# A nanobody against the sigma-70 subunit of RNA polymerase: a review of side-chain changes

The target is the sigma-70 subunit of RNA polymerase, the protein that directs the bacterial enzyme to its promoters; the chain used here may be only one domain of it. The binder is a nanobody, a single antibody domain that reaches its target mainly through three loops, CDR1, CDR2 and CDR3.

Target sequence: MAKSKEKTADSIKREKKFKQLKADLLNQLERSGNEKSYYVDLINDYMHLYITKTLLQEDINVRGVRVKYDNGGGQCGFKKNDSVEQLLKVNTQMLKILEALEISPDVDDDLEDDEL

Starting binder sequence: QVQLVETGGGLVQAGGSLRLSCAASGRTSSINIMAWFRQAPGTEREFVALIARLGVILYADSVKGRFVISRDNDKNMAYLQMNSLKSEDTAIYYCGAVSLNSDVFSGLGISPDYWGQGTQVTVSS

Co-folded model of the target and the binder:
């Protein structure tokens, strides 16, 4: 039986943090007047990458950055966790999407603002 | 061009704590990842921890649970809180940075574009 607190893509989509982040990005897009469908597609891509980022981070939190392997033929040791490279690529792509949307993560405190 | 300056190194008793700081200056808007590496005499420089602008955090297995990396993007600072220090943590600690347009990995390791000069951490028993 798996530990009940492991996240899935579906559970991440239901989190308040996920919904608020998506709403904040859409609100910033609306305020800037850039509501073309391409920009909405970029936000959707960002949110899909956010899910992937979350799952990869959890894998690394559990397995670490180097993982033990044993091929059963007397060869064992440690190798790089493949999730590390993928997580860093996902992070870079998410940052590039924010740049394309003209949003800077360094100056965008509104993403955590819950003054509704 | 980015410049990195580490502070906070020193001598500490085993079981103690230190906090390292890394200040970035210059064209810092291009920095994606800030990282800590360390090098003990006679060894290769090894990865310790990294933090990306969007909050990705990774640790070497040898420090996980004892070290905490954090970042202040507005101040272009990275911090390494080192707790429960052991004699094997003795090393020169280097801050590194990876630009947005650079590959993070080169060969078998994380490959910073910029390095600080390092700060000595010595853990006595």
């Amino acid at each position: 039986m798996a530990k009940s607190k492991e996240k899935t893509a579906d559970s991440i989509k239901r989190e308040k943090k996920f919904k608020q982040l998506k709403a904040d990005l859409l609100n910033q897009l609306e305020r800037s007047g850039n509501e073309k469908s391409y920009y909405v597609d970029l936000i959707n891509d960002y949110m899909h990458l956010y899910i992937t980022k979350t799952l990869l981070q959890e894998d690394i939190n559990v397995r670490g950055v180097r993982v033990k392997y044993d091929n059963g033929g007397g060869q064992c040791g440690f190798k790089k966790n493949d999730s590390v490279e993928q997580l860093l690529k996902v992070n870079t792509q998410m940052l590039k999407i924010l740049e394309a949307l003209e949003i800077s993560p360094d100056v965008d405190d509104d993403l955590e603002d819950d003054e509704l | 061009q980015v410049q990195l300056v580490e502070t906070g190194g020193g001598l500490v008793q085993a079981g103690g704590s230190l906090r390292l700081s890394c200040a970035a200056s210059g064209r810092t808007s291009s920095i994606n990842i800030m990282a800590w590496f360390r090098q003990a005499p006679g060894t290769e420089r090894e990865f310790v921890a990294l933090i990306a602008r969007l909050g990705v955090i990774l640790y070497a297995d040898s420090v996980k649970g004892r070290f905490v990396i954090s970042r202040d993007n507005d101040k272009n600072m990275a911090y390494l809180q080192m707790n429960s220090l052991k004699s094997e943590d003795t090393a020169i600690y280097y801050c590194g940075a990876v630009s947005l347009n650079s590959d993070v990995f080169s060969g078998l390791g994380i490959s910073p574009d910029y390095w600080g000069q390092g700060t000595q951490v010595t853990v006595s028993s």

Residues in both chains are numbered sequentially along the sequences shown, not by an antibody scheme. Structures and outcomes alike were computed, and no experiment stands behind any of them.

## The site and the starting interface

The modelled site on the target was built largely from helices. Its nonpolar part included Ile60, Leu87, Leu88, Met94 and Leu95, with Pro105 at one side. Around these lay polar and charged target residues: Lys53, Gln57, Asn91, Lys80, Glu85 and Asp106.

In the starting design, CDR2 of the binder did much of the work. Binder Leu54 sat against target Met94, Leu95 and Pro105, while its backbone hydrogen-bonded to target Lys53. Binder Val56 rested on target Lys53, Leu87 and Asn91, binder Leu58 on target Ile60 and Leu88, and binder Arg53 formed a salt bridge with target Asp106. The backbone of binder Ile57 hydrogen-bonded to target Gln57.

Binder Asn32 in CDR1 hydrogen-bonded to target Asn91 and Thr92. From CDR3, binder Leu100 touched target Leu95, and binder Phe105 covered target Lys80, Val84, Glu85 and Leu88. Two framework side chains, binder Asp61 and Lys64, hydrogen-bonded to the target's backbone at Val65 and Asn61.

Each design below was made from the best design so far and compared with it.

## Asn32Asp

This change was in CDR1 of the binder. Regarding the target, the Asn32Asp variant was predicted to be a better binder than the starting design, and it became the best design so far.

Asn32 had hydrogen-bonded to target Asn91 and Thr92 and rested on target Leu95. Asp32 kept the bond to Asn91 and the contact with Leu95 but lost Thr92. Elsewhere, binder Asp61 gained a hydrogen bond to the target backbone at Arg66, and binder Phe105 lost its contact with target Lys80. The swap gave a side chain of similar size a negative charge, but these mixed contacts do not clearly explain the gain.

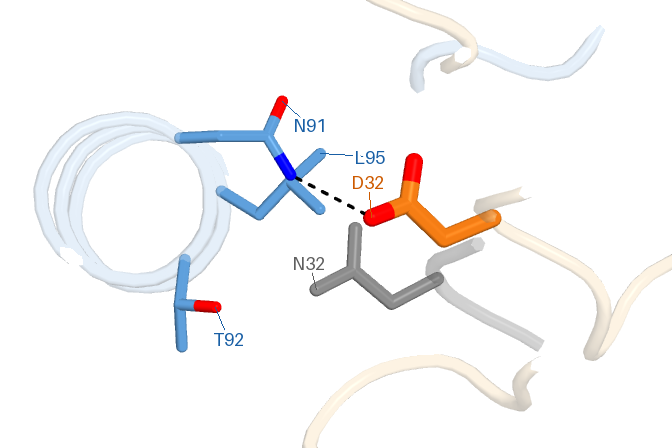
Close-up of Asn32Asp with target residues Asn91, Thr92 and Leu95; the old side chain is gray, the new one orange and the target's residues blue. Dashes in these pictures mark polar contacts in a single prediction; only those that persist from model to model count as bonds in the text.

## Leu54Glu

This change was in CDR2. Following Leu54Glu, the target was expected to be bound far worse than by the best design so far, and the change was dropped.

Leu54 had lain against target Met94 and Leu95, with its backbone hydrogen-bonded to target Lys53. With Glu54 the model could not settle on a trustworthy placement, so no new contacts can be read. A likely reason is that a charged side chain is poorly suited to the nonpolar surface of Met94 and Leu95.

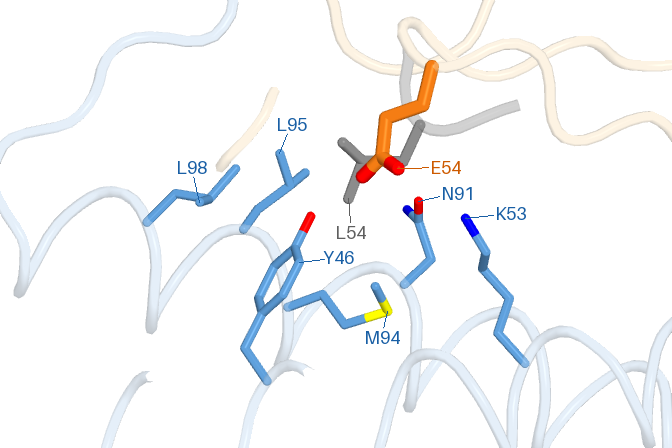
Close-up of Leu54Glu, laid onto the earlier design's pose, with target residues Tyr46, Lys53, Asn91, Met94, Leu95 and Leu98.

## Leu100Gln

This change was in CDR3. The interface with the target after Leu100Gln was plausibly more stable by the model's estimate, and the design became the best so far, now carrying Asp32 and Gln100.

Leu100 had touched target Leu95, and Gln100 still did. The one contact gained was elsewhere, between binder Arg53 and target Pro105. Since the local contact was unchanged, the gain is not explained by it; the model simply accepted a polar side chain here.

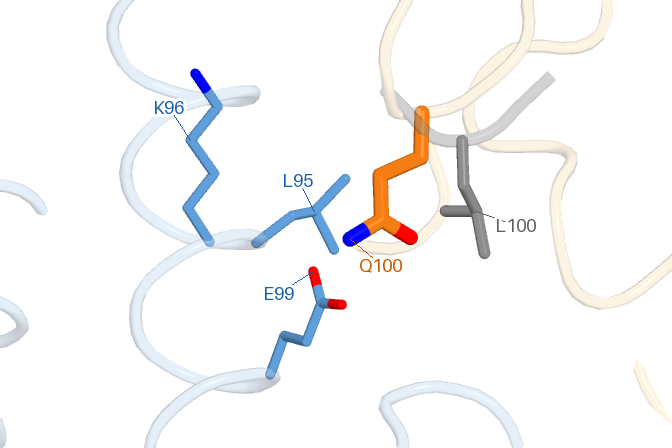
Close-up of Leu100Gln with target residues Leu95, Lys96 and Glu99.

## Ile57Thr

This change was in CDR2. Its predicted binding outlook was likely neutral: the design came out about level with the best so far, and Ile57 was kept.

The backbone of binder residue 57 hydrogen-bonded to target Gln57 both before and after the change. Binder Leu58 also gained a contact with target Leu88. The even result probably reflects the fact that the main contact here comes from the backbone, which both residues share, rather than from the side chain.

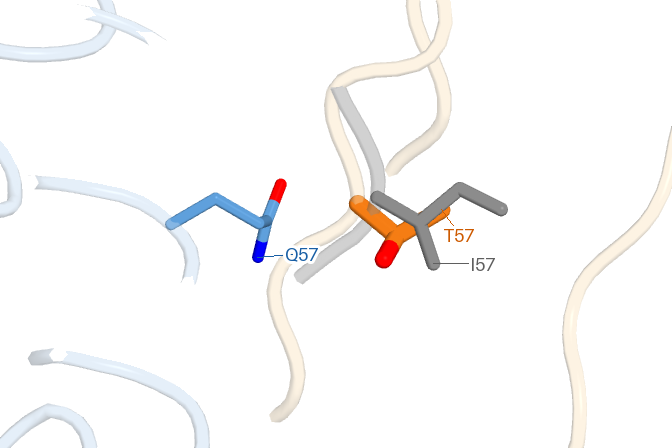
Close-up of Ile57Thr with target residue Gln57.

## Ser29Val, Ile33Val and Val56Ala

Two of these changes were in CDR1 and the third in CDR2. What was modelled was all three together, and they appeared to impair binding to the target severely. None was carried forward.

Beforehand, Ser29 had no lasting contact with the target, Ile33 only grazed target Leu88, and Val56 rested on target Lys53, Leu87 and Asn91. Afterwards the model gave no dependable placement for the binder. Val56Ala trimmed the side chain with the most contact of the three, which may have mattered, but the changes were made together and the blame cannot be assigned.

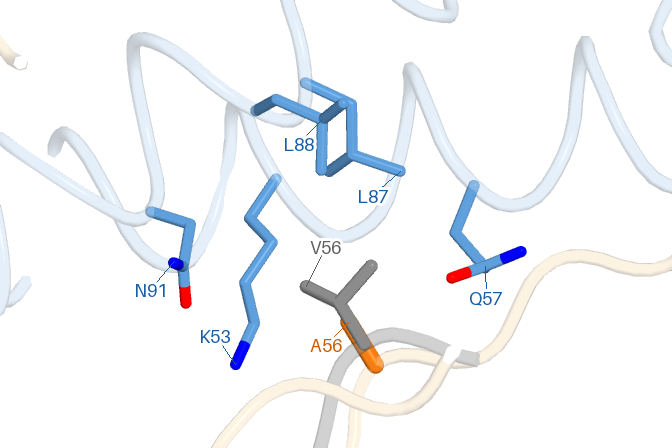
Close-up of Val56Ala, laid onto the earlier design's pose, with target residues Lys53, Gln57, Leu87, Leu88 and Asn91.

## Ile33Phe

This change was in CDR1. Regarding the target, the Ile33Phe variant was predicted to be a worse binder than the best design so far, and Ile33 stayed.

Ile33 had made only slight contact with target Leu88. Phe33 reached further, resting on both Leu88 and Asn91. More contact therefore did not bring a better prediction. The larger aromatic ring may have been too bulky for this spot, though the contacts alone do not show it.

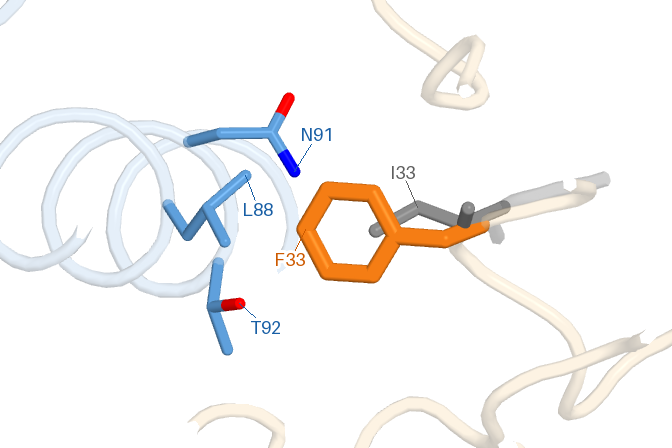
Close-up of Ile33Phe with target residues Leu88, Asn91 and Thr92.

## Leu58Ile

This change was in CDR2. Following Leu58Ile, the target was expected to be bound better than by the best design so far. Ile58 was carried forward alongside Asp32 and Gln100.

Leu58 had rested on target Ile60, whereas Ile58 rested on target Leu88. Both side chains are nonpolar and of the same size, differing only in where they branch, so the character of the contact was preserved. The branched shape may simply have fitted better.

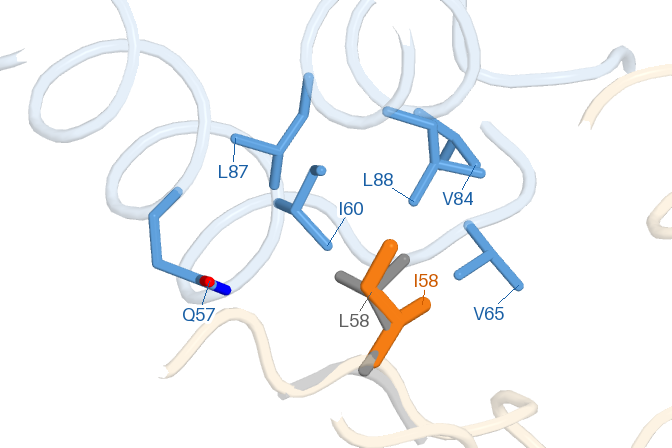
Close-up of Leu58Ile with target residues Gln57, Ile60, Val65, Val84, Leu87 and Leu88.

## Asp103Glu

This change was in CDR3. The modelled interface with the target after Asp103Glu was plausibly as stable as before, and Asp103 was retained.

Neither Asp103 nor Glu103 held a lasting contact with the target. The change lengthened the side chain but kept its negative charge, so a flat result is unsurprising at a position that was doing little at the interface.

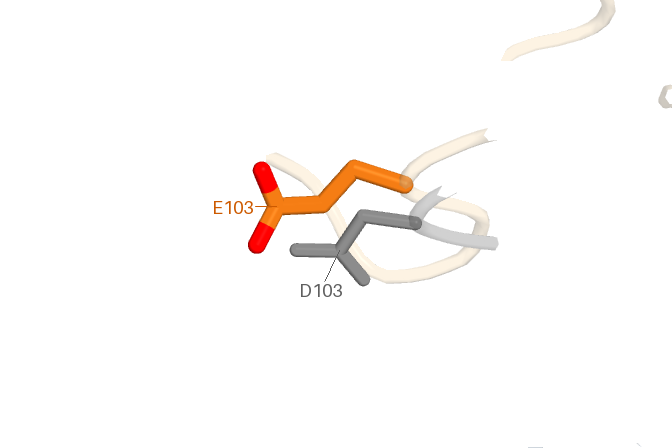
Close-up of Asp103Glu, with no target residue close enough to be drawn.

## Asn101Tyr, Gly107Glu and Ile110Asp

All three changes were in CDR3. Their joint binding outlook was predicted to be likely positive, and the design became the best so far, adding Tyr101, Glu107 and Asp110 to the earlier changes.

Asn101 had only brushed target Glu99, while Tyr101 rested against it. Gly107 had grazed target Lys80, and Glu107 formed a salt bridge with it. Ile110 had slight contact with target Leu88, which Asp110 gave up. Binder Lys64 also gained a hydrogen bond to the target backbone at Ile60, and binder Leu108 a contact with target Val84.

There were losses too: binder Leu50 and Ile58 both came away from target Leu88, and binder Phe105 from target Glu85. The pairing of opposite charges at Glu107 and Lys80 is a plausible contributor, but the trial does not separate the three changes.

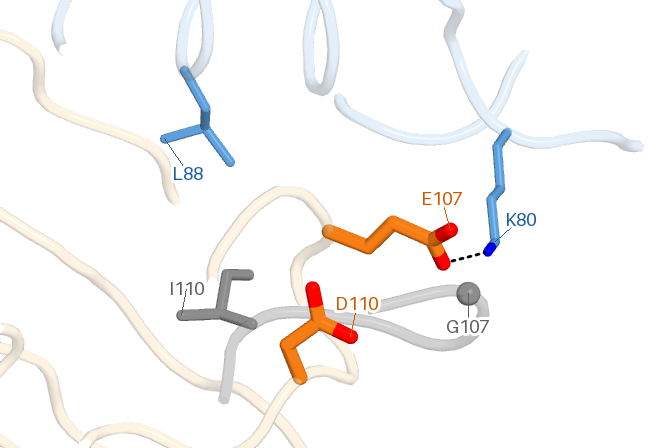
Close-up of Gly107Glu and Ile110Asp, the old binder laid onto the new pose, with target residues Lys80 and Leu88.

## Leu54Val

This change returned to CDR2. What was modelled was a shorter nonpolar side chain at position 54, and it appeared to impair binding to the target. Leu54 was kept.

Leu54 had rested on target Met94, Leu95 and Pro105. Val54 touched Met94 and Asn91 instead, losing Leu95 and Pro105, although the backbone hydrogen bond to target Lys53 survived. Binder Asp61 gained a contact with target Gly64, and binder Lys64 lost its bond to the backbone of Ile60. Valine is probably too small to cover the nonpolar surface that leucine covered.

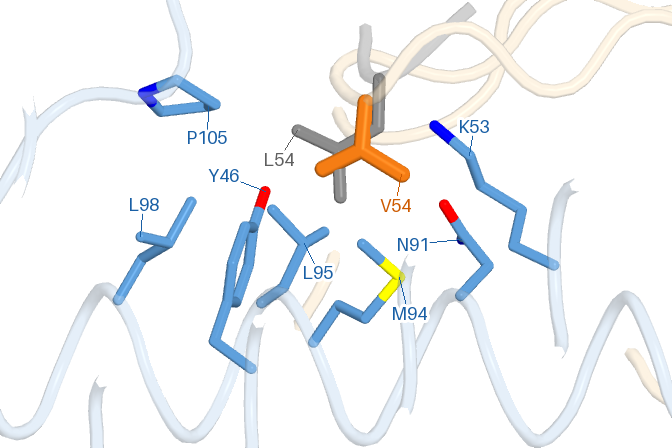
Close-up of Leu54Val with target residues Tyr46, Lys53, Asn91, Met94, Leu95, Leu98 and Pro105.

## Phe105Tyr

This change was in CDR3. Regarding the target, the Phe105Tyr variant was predicted to be about as good a binder as the best design so far, and Phe105 was retained.

Both Phe105 and Tyr105 rested on target Leu88. The aromatic ring was preserved, which likely explains the even result, and the added hydroxyl brought no new contact.

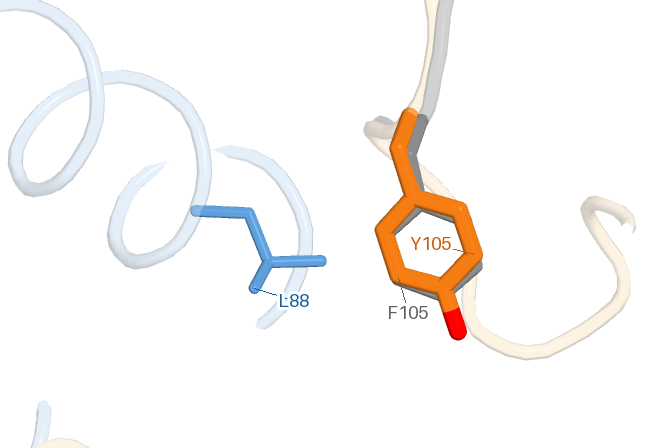
Close-up of Phe105Tyr with target residue Leu88.

## Leu54Asp

This change was again in CDR2. Following Leu54Asp, the target was expected to be bound far worse than by the best design so far, and the change was not kept.

Leu54 had its contacts with target Met94, Leu95 and Pro105 and its backbone bond to Lys53. With Asp54 the model found no placement it could stand behind. Aspartate is both charged and smaller than leucine, a poor match for a nonpolar surface.

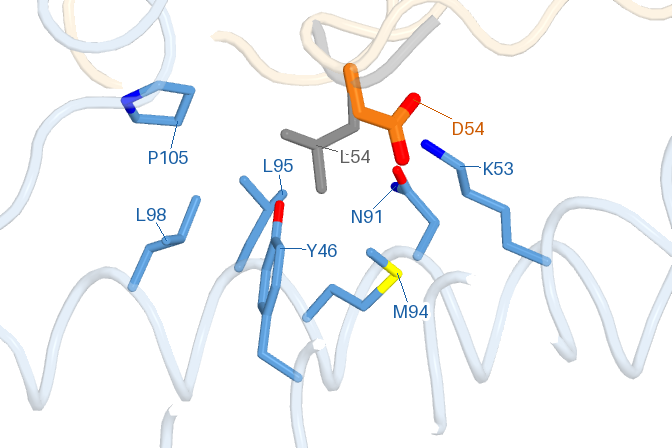
Close-up of Leu54Asp, laid onto the earlier design's pose, with target residues Tyr46, Lys53, Asn91, Met94, Leu95, Leu98 and Pro105.

## Ile58Gln

This change was in CDR2. The interface with the target after Ile58Gln was plausibly far less stable in the model's view, and Ile58 stayed.

Ile58 had rested on target Ile60 at this stage. With Gln58 the predicted placement was no longer reliable. The likely reason is polarity: glutamine puts an amide where a nonpolar side chain had met a nonpolar neighbor.

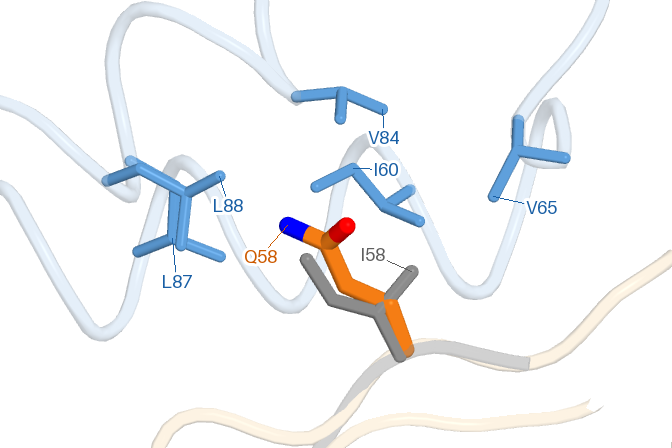
Close-up of Ile58Gln with target residues Ile60, Val65, Val84, Leu87 and Leu88.

## Tyr101Ser

This change was in CDR3. Its predicted binding outlook was likely neutral, and Tyr101 was retained.

Tyr101 had rested on target Glu99, and Ser101 had no lasting contact with the target. At the same time, binder Asp103 gained a salt bridge with target Lys96, which may have made up for the loss. Either way, the tyrosine did not appear essential.

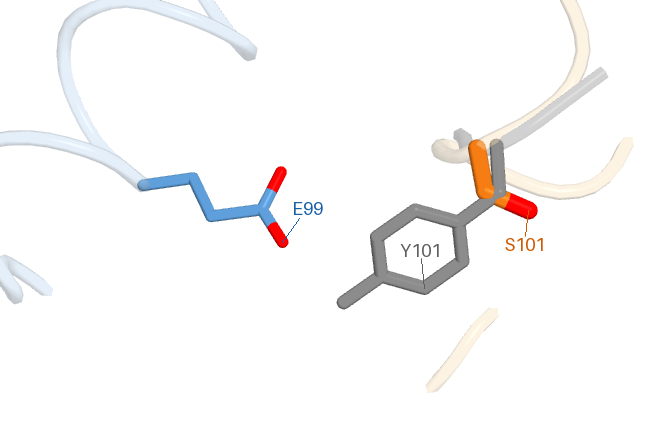
Close-up of Tyr101Ser with target residue Glu99.

## Tyr59Ile

This change was in CDR2. What was modelled was the loss of an aromatic side chain at position 59, and it appeared to leave binding to the target about unaffected. Tyr59 was kept.

Both Tyr59 and Ile59 made only marginal contact with target Val65, which fits the flat result. Elsewhere, binder Tyr101 gained a hydrogen bond to target Glu99, while binder Ile58 lost its contact with target Ile60 and binder Lys64 its bond to the backbone there.

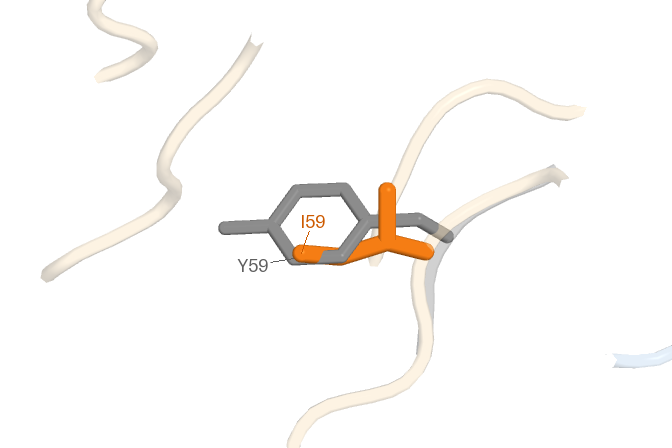
Close-up of Tyr59Ile, with no target residue close enough to be drawn.

## Ile57Ala, Tyr59Phe and Phe105Tyr

The first two changes were in CDR2 and the third in CDR3. Regarding the target, the triple variant was predicted to be a far worse binder than the best design so far, and none of the changes was adopted.

At the changed positions the contacts looked intact: the backbone of Ala57 still bonded to target Gln57, Phe59 still grazed target Val65, and Tyr105 still rested on target Leu88. The binder as a whole shifted, however. Binder Arg53 lost target Pro105 and binder Lys64 lost the backbone of Ile60, while binder Tyr101 gained a hydrogen bond to target Glu99. Phe105Tyr alone had been neutral, but the trial does not show whether Ile57Ala, Tyr59Phe or the combination was at fault, and the contacts do not explain the size of the drop.

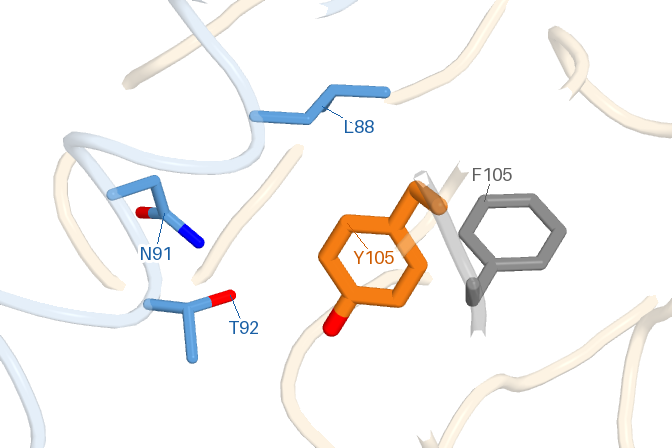
Close-up of Phe105Tyr from the triple variant with target residues Leu88, Asn91 and Thr92.

## The overall best design

The overall best was the design carrying Asn32Asp, Leu100Gln, Leu58Ile, Asn101Tyr, Gly107Glu and Ile110Asp. It was predicted to bind far better than the starting design.

Final binder sequence: QVQLVETGGGLVQAGGSLRLSCAASGRTSSIDIMAWFRQAPGTEREFVALIARLGVIIYADSVKGRFVISRDNDKNMAYLQMNSLKSEDTAIYYCGAVSQYSDVFSELGDSPDYWGQGTQVTVSS

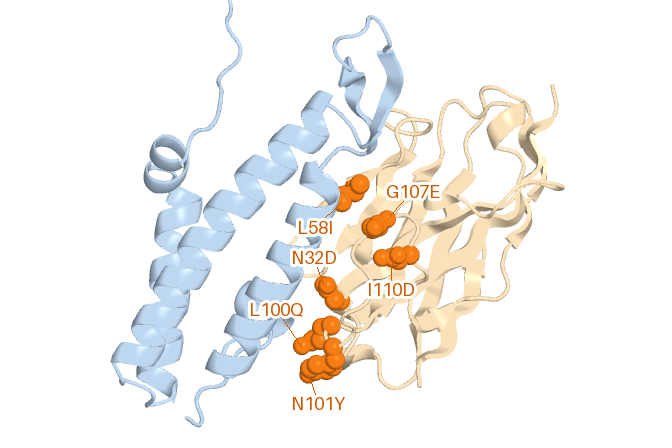
The whole final complex, target pale blue and binder pale orange, with the side chains that differ from the start as orange spheres.

## What this target wants from a binder

The predictions favor a nonpolar CDR2 set against the target's helices. Position 54 was the most clearly tested: leucine beat valine, and both acidic residues fared far worse, so it appears to need a nonpolar side chain of leucine's size facing Met94, Leu95 and Pro105. Position 58 also favored a nonpolar side chain, isoleucine over leucine, with glutamine strongly disfavored. Val56 is best kept for its contacts, though its only test came with two other changes.

Charge seems to help at the rim. An acidic residue at 107 can pair with target Lys80, though its benefit was never isolated, and Arg53 pairs with target Asp106. Asp32 and Gln100 were each favored alone. The side chains of Asp61 and Lys64 bond to the target's backbone and were never varied, so keeping them is the cautious choice.

Other positions looked more forgiving. Single changes at 57, 59, 101, 103 and 105 were close to neutral, with an aromatic ring present at 105 throughout. Even so, changing 57, 59 and 105 together went badly, so neutral positions should not be assumed to combine safely. The main things to avoid are charge at 54, glutamine at 58 and phenylalanine at 33, where extra contact did not mean a better prediction.